# A nanobody against a Bacillaceae antibiotic biosynthesis monooxygenase

Target: MQLQLRLLQANEEKGGELFRSLSKVAKSSREENGCIQYVLHRSLEDEDVYVLYETWTDEEALHNHIQSAHYQTYRSEIEPIVKDRSVYKLEKLGS

Starting nanobody: EVQLVESGGGVVQPGGSLRLSCVASRIGYILYVMAWYRQTPGNQRDWLATILVDGKTVYADSVKGRFTVSRDNAKNTVYLQMNSLRPEDTALYYCRDLDNEYWGQGTLVTVSS

A model of the two together, with the target as the first chain:
Amino acid sequence: MQLQLRLLQANEEKGGELFRSLSKVAKSSREENGCIQYVLHRSLEDEDVYVLYETWTDEEALHNHIQSAHYQTYRSEIEPIVKDRSVYKLEKLGS
Amino acid sequence: EVQLVESGGGVVQPGGSLRLSCVASRIGYILYVMAWYRQTPGNQRDWLATILVDGKTVYADSVKGRFTVSRDNAKNTVYLQMNSLRPEDTALYYCRDLDNEYWGQGTLVTVSS
């Protein structure tokens, strides 16, 4: 199981555009084989910050996601409007 | 554990050209969505261009028409072709793996007479 958080901070006044792009890719991503979860969040502390919480069945599922048409479209849309980004690859720890 | 390695930097005259390369240090590591950045002392790293897995490219307005990003997936390499270089293009140039948050150490480009 592949678990990751992706944090994206929009340029000033670009938060709405970022949200629209993320909403589209999230909808398509949830339809992929191997997508367990794909949940979009917005920071309560900074309205220009969005977080994707993603869970994939395995590395191949994530690889196929990155190569998908909807992923490529989303990336081309957000590249000029995101000023900061991070991704965290996560291991679930025992309770 | 993965290091991106830039190469091809150097000193050129204004109007000159350089081609930068970016590879991963680990054999078998696949480059997906990749970007080029540059940085001058005391400033943030500036995004220049992104290349998608299918080869689609997006450029910052400051370099559009002069810089071309490309990839050779058989060699697992991403390139930045820089043409019509100007003194203000002098910077440390980085490649970045946008899906795994790896940066290279940078390659220096100096444009001066």

The site spans a helical stretch of the monooxygenase, including H63, I66, Y71, Q72, R75 and E79, and strands bearing R6 and R85 through K89. Numbering is sequential along each chain, not an antibody scheme.

Every structure and every effect on binding here comes from computation, not experiment. Each mutant is compared with the template, the best design so far. Replacements are always in the binder, and each contact names the binder residue first.

## Y32→S/V58→F/D99→A

Y32 rests on target H63 and I66, V58 grazes S76, E79 and P80, and D99 meets I66, Y71 and R75. Is this mutant a poorer binder?

No, it is predicted to be equivalent, so the template stays. A99 gives up the R75 salt bridge but hydrogen-bonds to R6 through its backbone, while S32 and F58 make only glancing contact. Gains elsewhere may offset the losses.

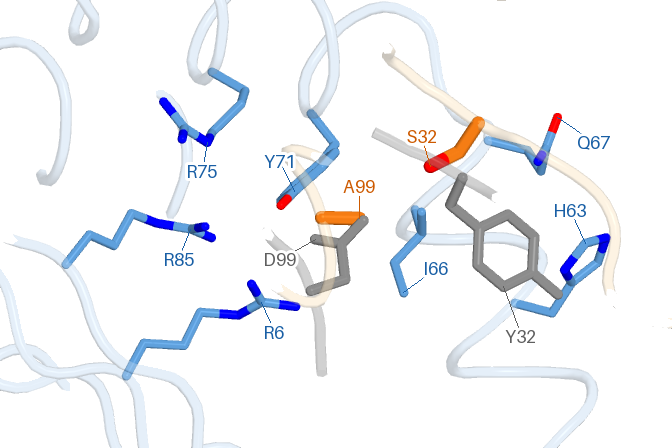
D99→A and Y32→S near target R6, H63, I66 and R75, with old side chains gray, new ones orange and target residues blue. Throughout, dashed lines are the polar contacts of just the one model drawn; the text counts only contacts that most of the models share.

## L98→S

L98, in CDR3, leans on target R75. Does serine damage the interface?

No, predicted binding benefits greatly, and this becomes the template. S98 hydrogen-bonds to R75 and, through backbone, to R6 and R85, while D99 gains a salt bridge to R85. A small polar residue probably suits this arginine-rich patch better than leucine.

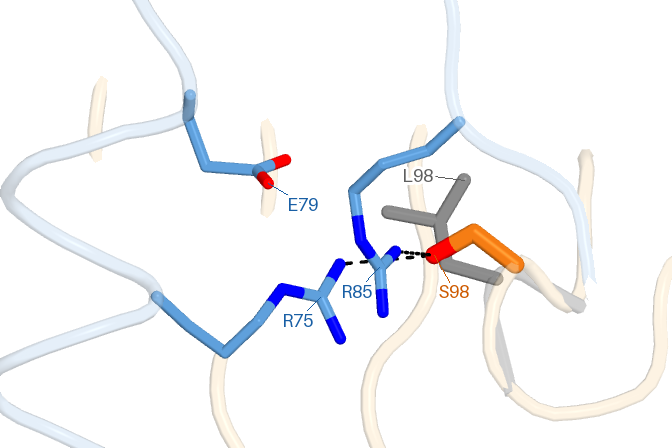
L98→S beside target R75, E79 and R85.

## T50→S

T50, in CDR2, packs against and hydrogen-bonds to target E79. How well does the mutant bind?

Less well, by prediction, so threonine stays. S50 keeps both interactions, which leaves the drop largely unexplained, though threonine's methyl may steady the hydroxyl.

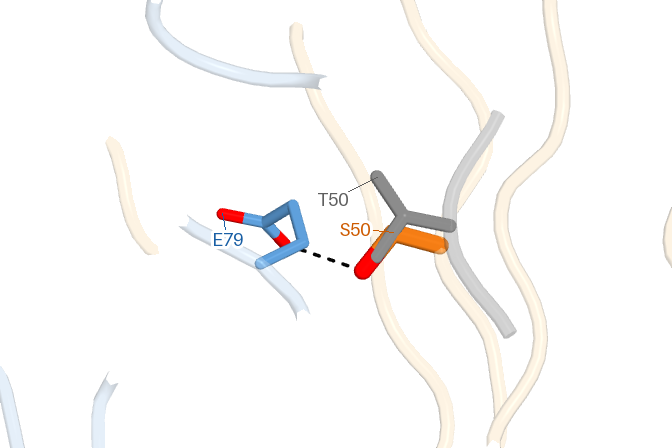
T50→S beside target E79.

## R96→D

R96, in CDR3, hydrogen-bonds to the backbone of target R85. Does the mutant bind more or less avidly?

Apparently neither: predicted binding is unchanged, as is the template. D96 has no stable contact, and neighboring bonds to R85 disappear, suggesting that these are dispensable here.

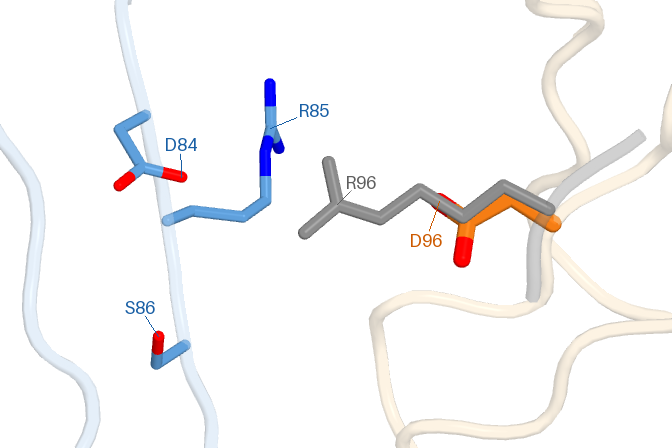
R96→D near target D84, R85 and S86.

## T50→Y/N100→Y/E101→K

T50 holds target E79, N100 bonds to K89, and E101 lies on S86 and V87. What happens to binding?

It is predicted to weaken sharply, and the mutant is dropped. No reliable pose emerges. The tyrosines may crowd the interface, or the lysine may be repelled by the basic strand.

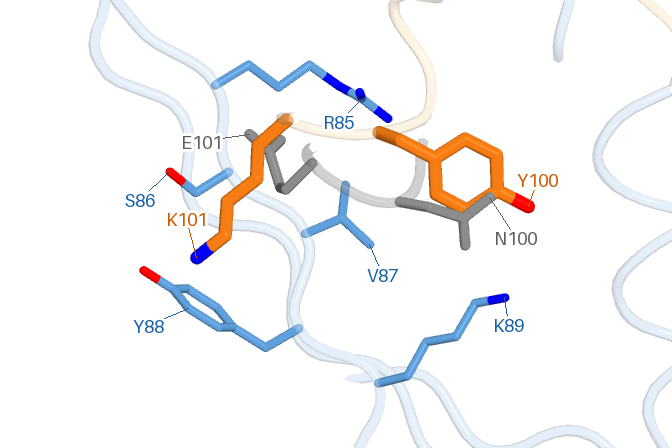
E101→K and N100→Y along target R85 through K89.

## I30→K/V33→I/D54→N

In CDR1, I30 has no stable contact and V33 touches target R75; in CDR2, D54 grazes Q72. Does this mutant outperform the template?

Yes, in the prediction, and all three replacements carry forward. I33 reaches Y71 and Q72 as well as R75, while K30 and N54 only brush the target. Fuller packing by isoleucine is a plausible cause, though it is not isolated.

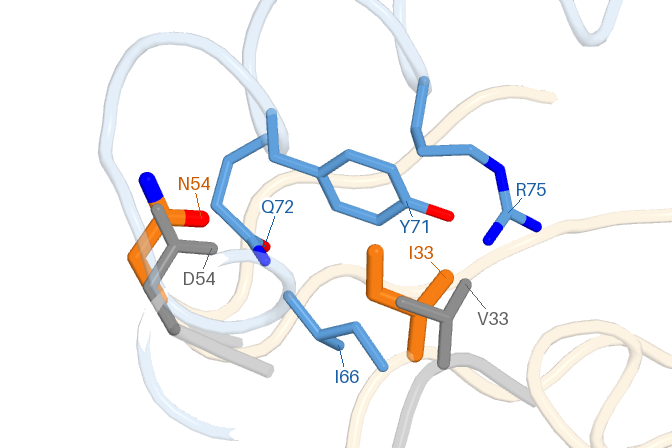
V33→I and D54→N near target Y71, Q72 and R75.

## R96→D/N100→E/E101→W

R96 bonds to target R85, N100 to K89, and E101 lies along S86 and V87. Is this mutant a poorer binder?

Yes, it is predicted to be far poorer, and is discarded. The pose shifts, with E100 pairing with K89 and W101 lying on R75, I78, E79 and R85. Since R96→D alone was neutral earlier, suspicion falls on the other two.

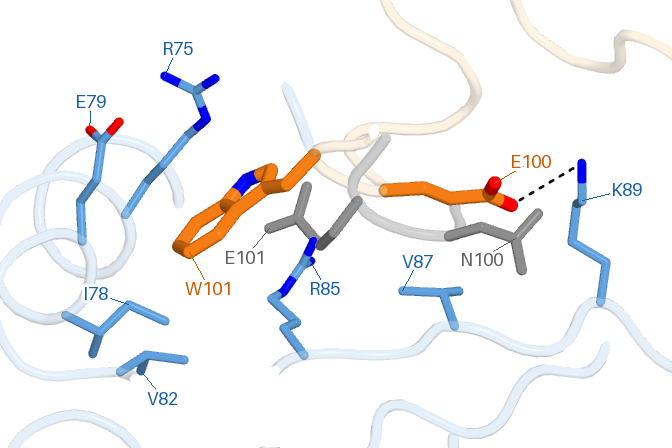
E101→W and N100→E near target R75, E79, R85 and K89, with the template laid onto the mutant's pose.

## Y32→R/L52→W/E101→P

Y32 touches target H63 and Q67, L52 touches Q72, and E101 bonds to the V87 backbone. Do these replacements damage the interface?

Yes, predicted binding suffers badly, so none is kept. The model cannot place the binder with confidence. Tryptophan may be too bulky, or proline may distort CDR3.

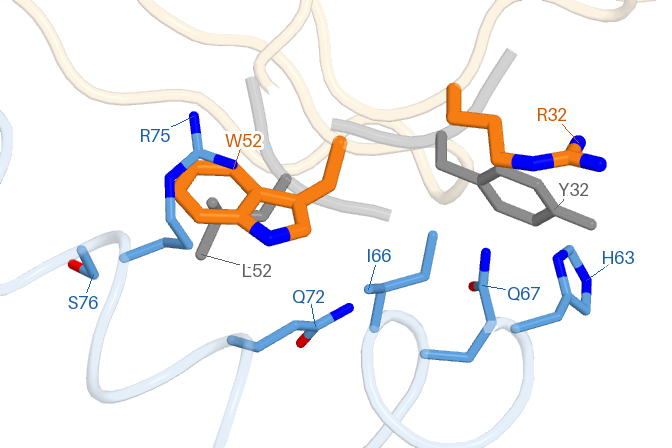
L52→W and Y32→R near target H63, Q67 and Q72.

## I33→D

I33 sits against target Y71, Q72 and R75. How well does the mutant bind?

Far less well, the model says, so isoleucine stays. D33 gains a hydrogen bond to Q72 and a salt bridge to R75, but other binder residues lose bonds to Q72, R85 and R6. The new pairing probably cannot repay burying a charge and losing nonpolar packing.

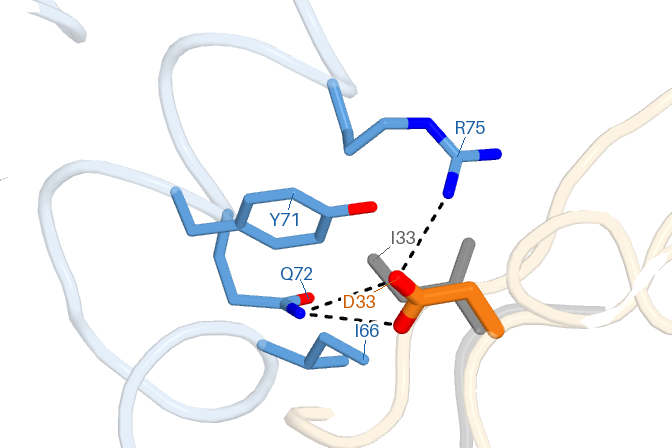
I33→D beside target Y71, Q72 and R75.

## Y32→I/L52→Y/V53→K

Y32 meets target H63 and Q67, while L52 and V53 both rest on Q72. Does the mutant bind more or less avidly?

Much less avidly, by prediction, and the template stands. No dependable pose is found. A large ring at 52 is again a suspect, but again it does not come alone.

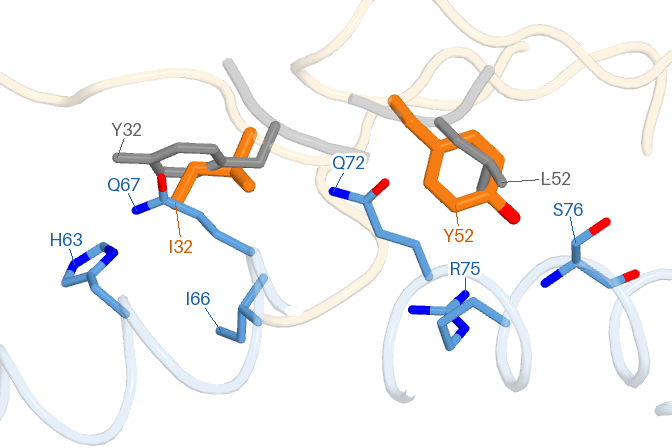
L52→Y and Y32→I near target H63, Q67 and Q72.

## V58→Y

V58, in CDR2, lies against target S76 and P80. What happens to binding?

Computed binding gets much weaker, so valine stays. Y58 moves onto E79, and framework W47 loses its hold on E79 and P80. Tyrosine may displace this neighbor, although bulk is not the whole story, since phenylalanine was tolerated in an earlier combination.

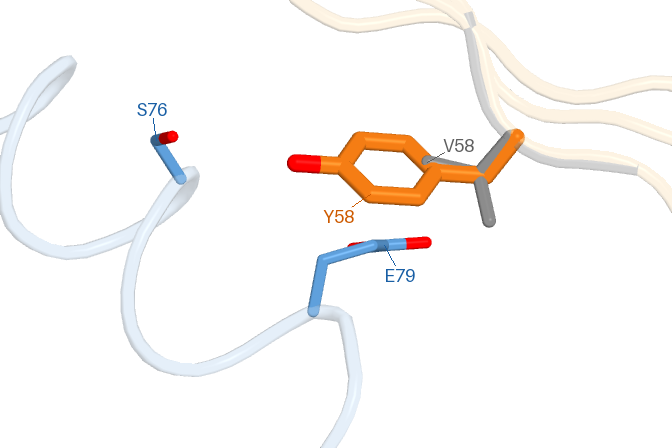
V58→Y near target S76 and E79, with the template laid onto the mutant's pose.

## D99→W/E101→V

D99 forms salt bridges with target R6, R75 and R85 and touches I66 and Y71; E101 lies on S86 and V87. Does this mutant outperform the template?

Yes, it is predicted to, and it becomes the template. W99 packs against R6, L62, I66 and Y71, and V101 against R85, S86 and V87. Covering nonpolar surface seems to outweigh the salt bridges, though neither replacement can be credited separately.

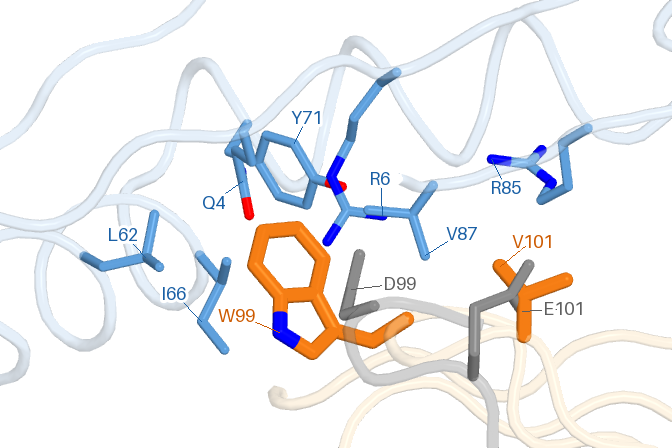
D99→W and E101→V near target R6, L62, I66, Y71 and V87.

## Y32→H

Y32 now hydrogen-bonds to target H63 and packs on I66. Is this mutant a poorer binder?

Yes, far poorer in the prediction, so tyrosine stays. H32 keeps I66 but loses the H63 bond, perhaps because it is shorter. Serine was tolerated here in an earlier combination, so the need for tyrosine may depend on its surroundings.

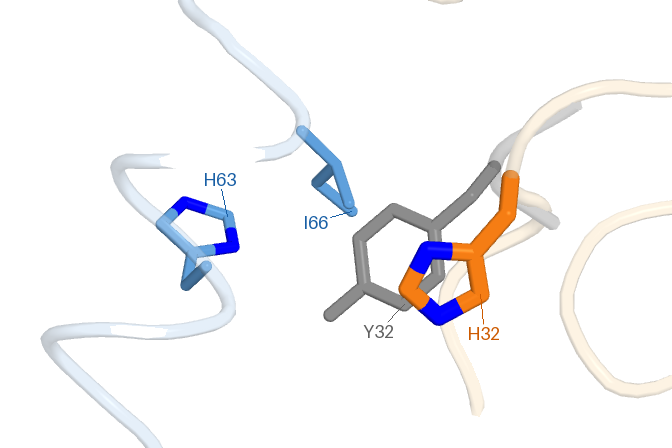
Y32→H beside target H63 and I66.

## T50→K/W99→T/V101→Y

T50 holds target E79, W99 covers the patch around I66, and V101 lies along R85 to V87. Do these replacements damage the interface?

Yes, binding is expected to suffer severely, and none is kept. With no trustworthy pose, the cause is uncertain. Lysine could pair with E79 in principle, but may not fit.

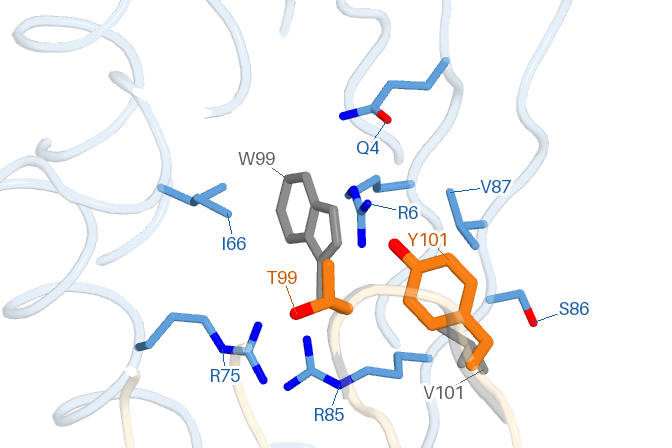
W99→T and V101→Y near target R6, I66 and V87, laid onto the template's pose.

## L52→E/N54→V/S98→I

L52 spans target Q72, R75 and S76, while N54 and S98 make backbone hydrogen bonds to Q72 and R75, respectively. How well does the mutant bind?

Predictions say far less well, so the template stands. No convincing pose appears. Isoleucine at 98 may revive leucine's apparent mismatch, though the other replacements could also contribute.

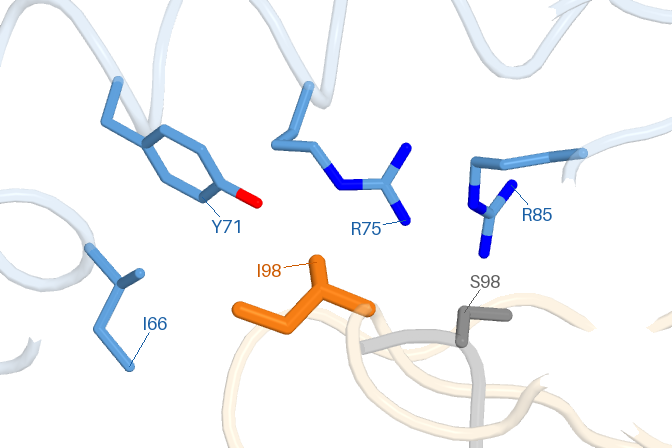
S98→I near target I66, Y71, R75 and R85.

## T50→Q/L52→Q/N100→D

T50 bonds to target E79, L52 lies along the same helical stretch, and N100 bonds to K89. Does the mutant bind more or less avidly?

Much less avidly, as modelled, and it is set aside. Its placement is uncertain. Flexible polar glutamines may be poor substitutes for compact packing side chains.

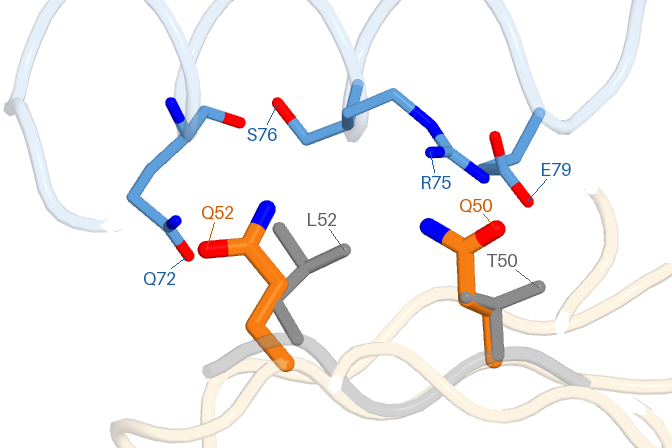
L52→Q and T50→Q near target Q72, R75, S76 and E79, laid onto the template's pose.

## L52→V/R96→M/W99→F

L52 touches target Q72, R75 and S76, R96 sits near the like-charged R85, and W99 covers R6, L62, I66 and Y71. What happens to binding?

It is predicted to weaken, so the template stays. M96 packs on R85 and F99 keeps tryptophan's partners, but V52 reaches only Q72. Smaller side chains at 52 and 99 may fill the interface less fully.

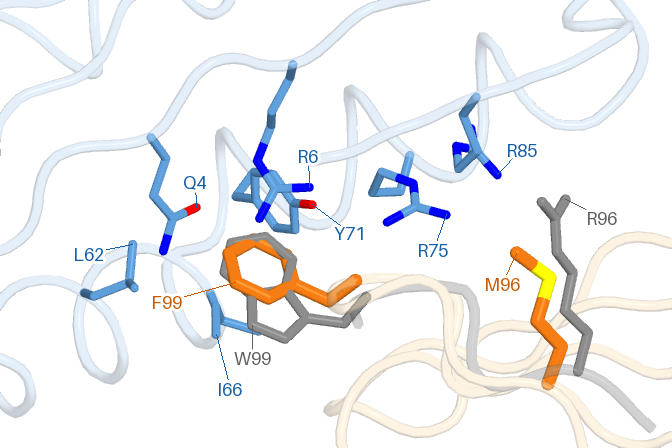
W99→F and R96→M near target R6, I66, Y71 and R85.

## What the target wants

The best design carries I30→K/V33→I/D54→N/L98→S/D99→W/E101→V. It has a confidently modelled interface and is predicted to bind far better than the start.

Final nanobody: EVQLVESGGGVVQPGGSLRLSCVASRIGYKLYIMAWYRQTPGNQRDWLATILVNGKTVYADSVKGRFTVSRDNAKNTVYLQMNSLRPEDTALYYCRDSWNVYWGQGTLVTVSS

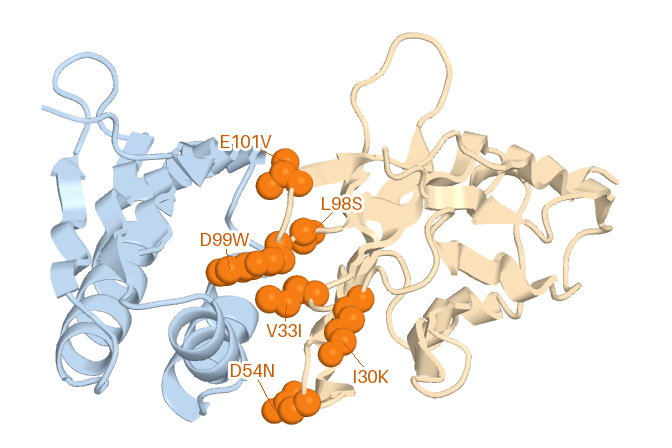
The final complex, with the target pale blue, the binder pale orange and the replaced side chains as orange spheres.

The predictions favor small, polar S98 beside target R75, the clearest single gain. Around it they favor nonpolar packing: I33 on Y71 and R75, W99 on the L62, I66 and Y71 patch, and V101 on the strand, although each arrived with other replacements. Compact T50 and V58, alongside W47, suit target E79 and P80, and Y32 supplies a hydrogen bond to H63. L52 on the helix and N100 at K89 look worth keeping, on evidence from combinations only.

The predictions disfavor aspartate at 33, histidine at 32, serine at 50 and tyrosine at 58, and every combination with a larger residue at 50 or 52 fares badly. Despite the target's many arginines, a snug fit appears to matter more than added salt bridges.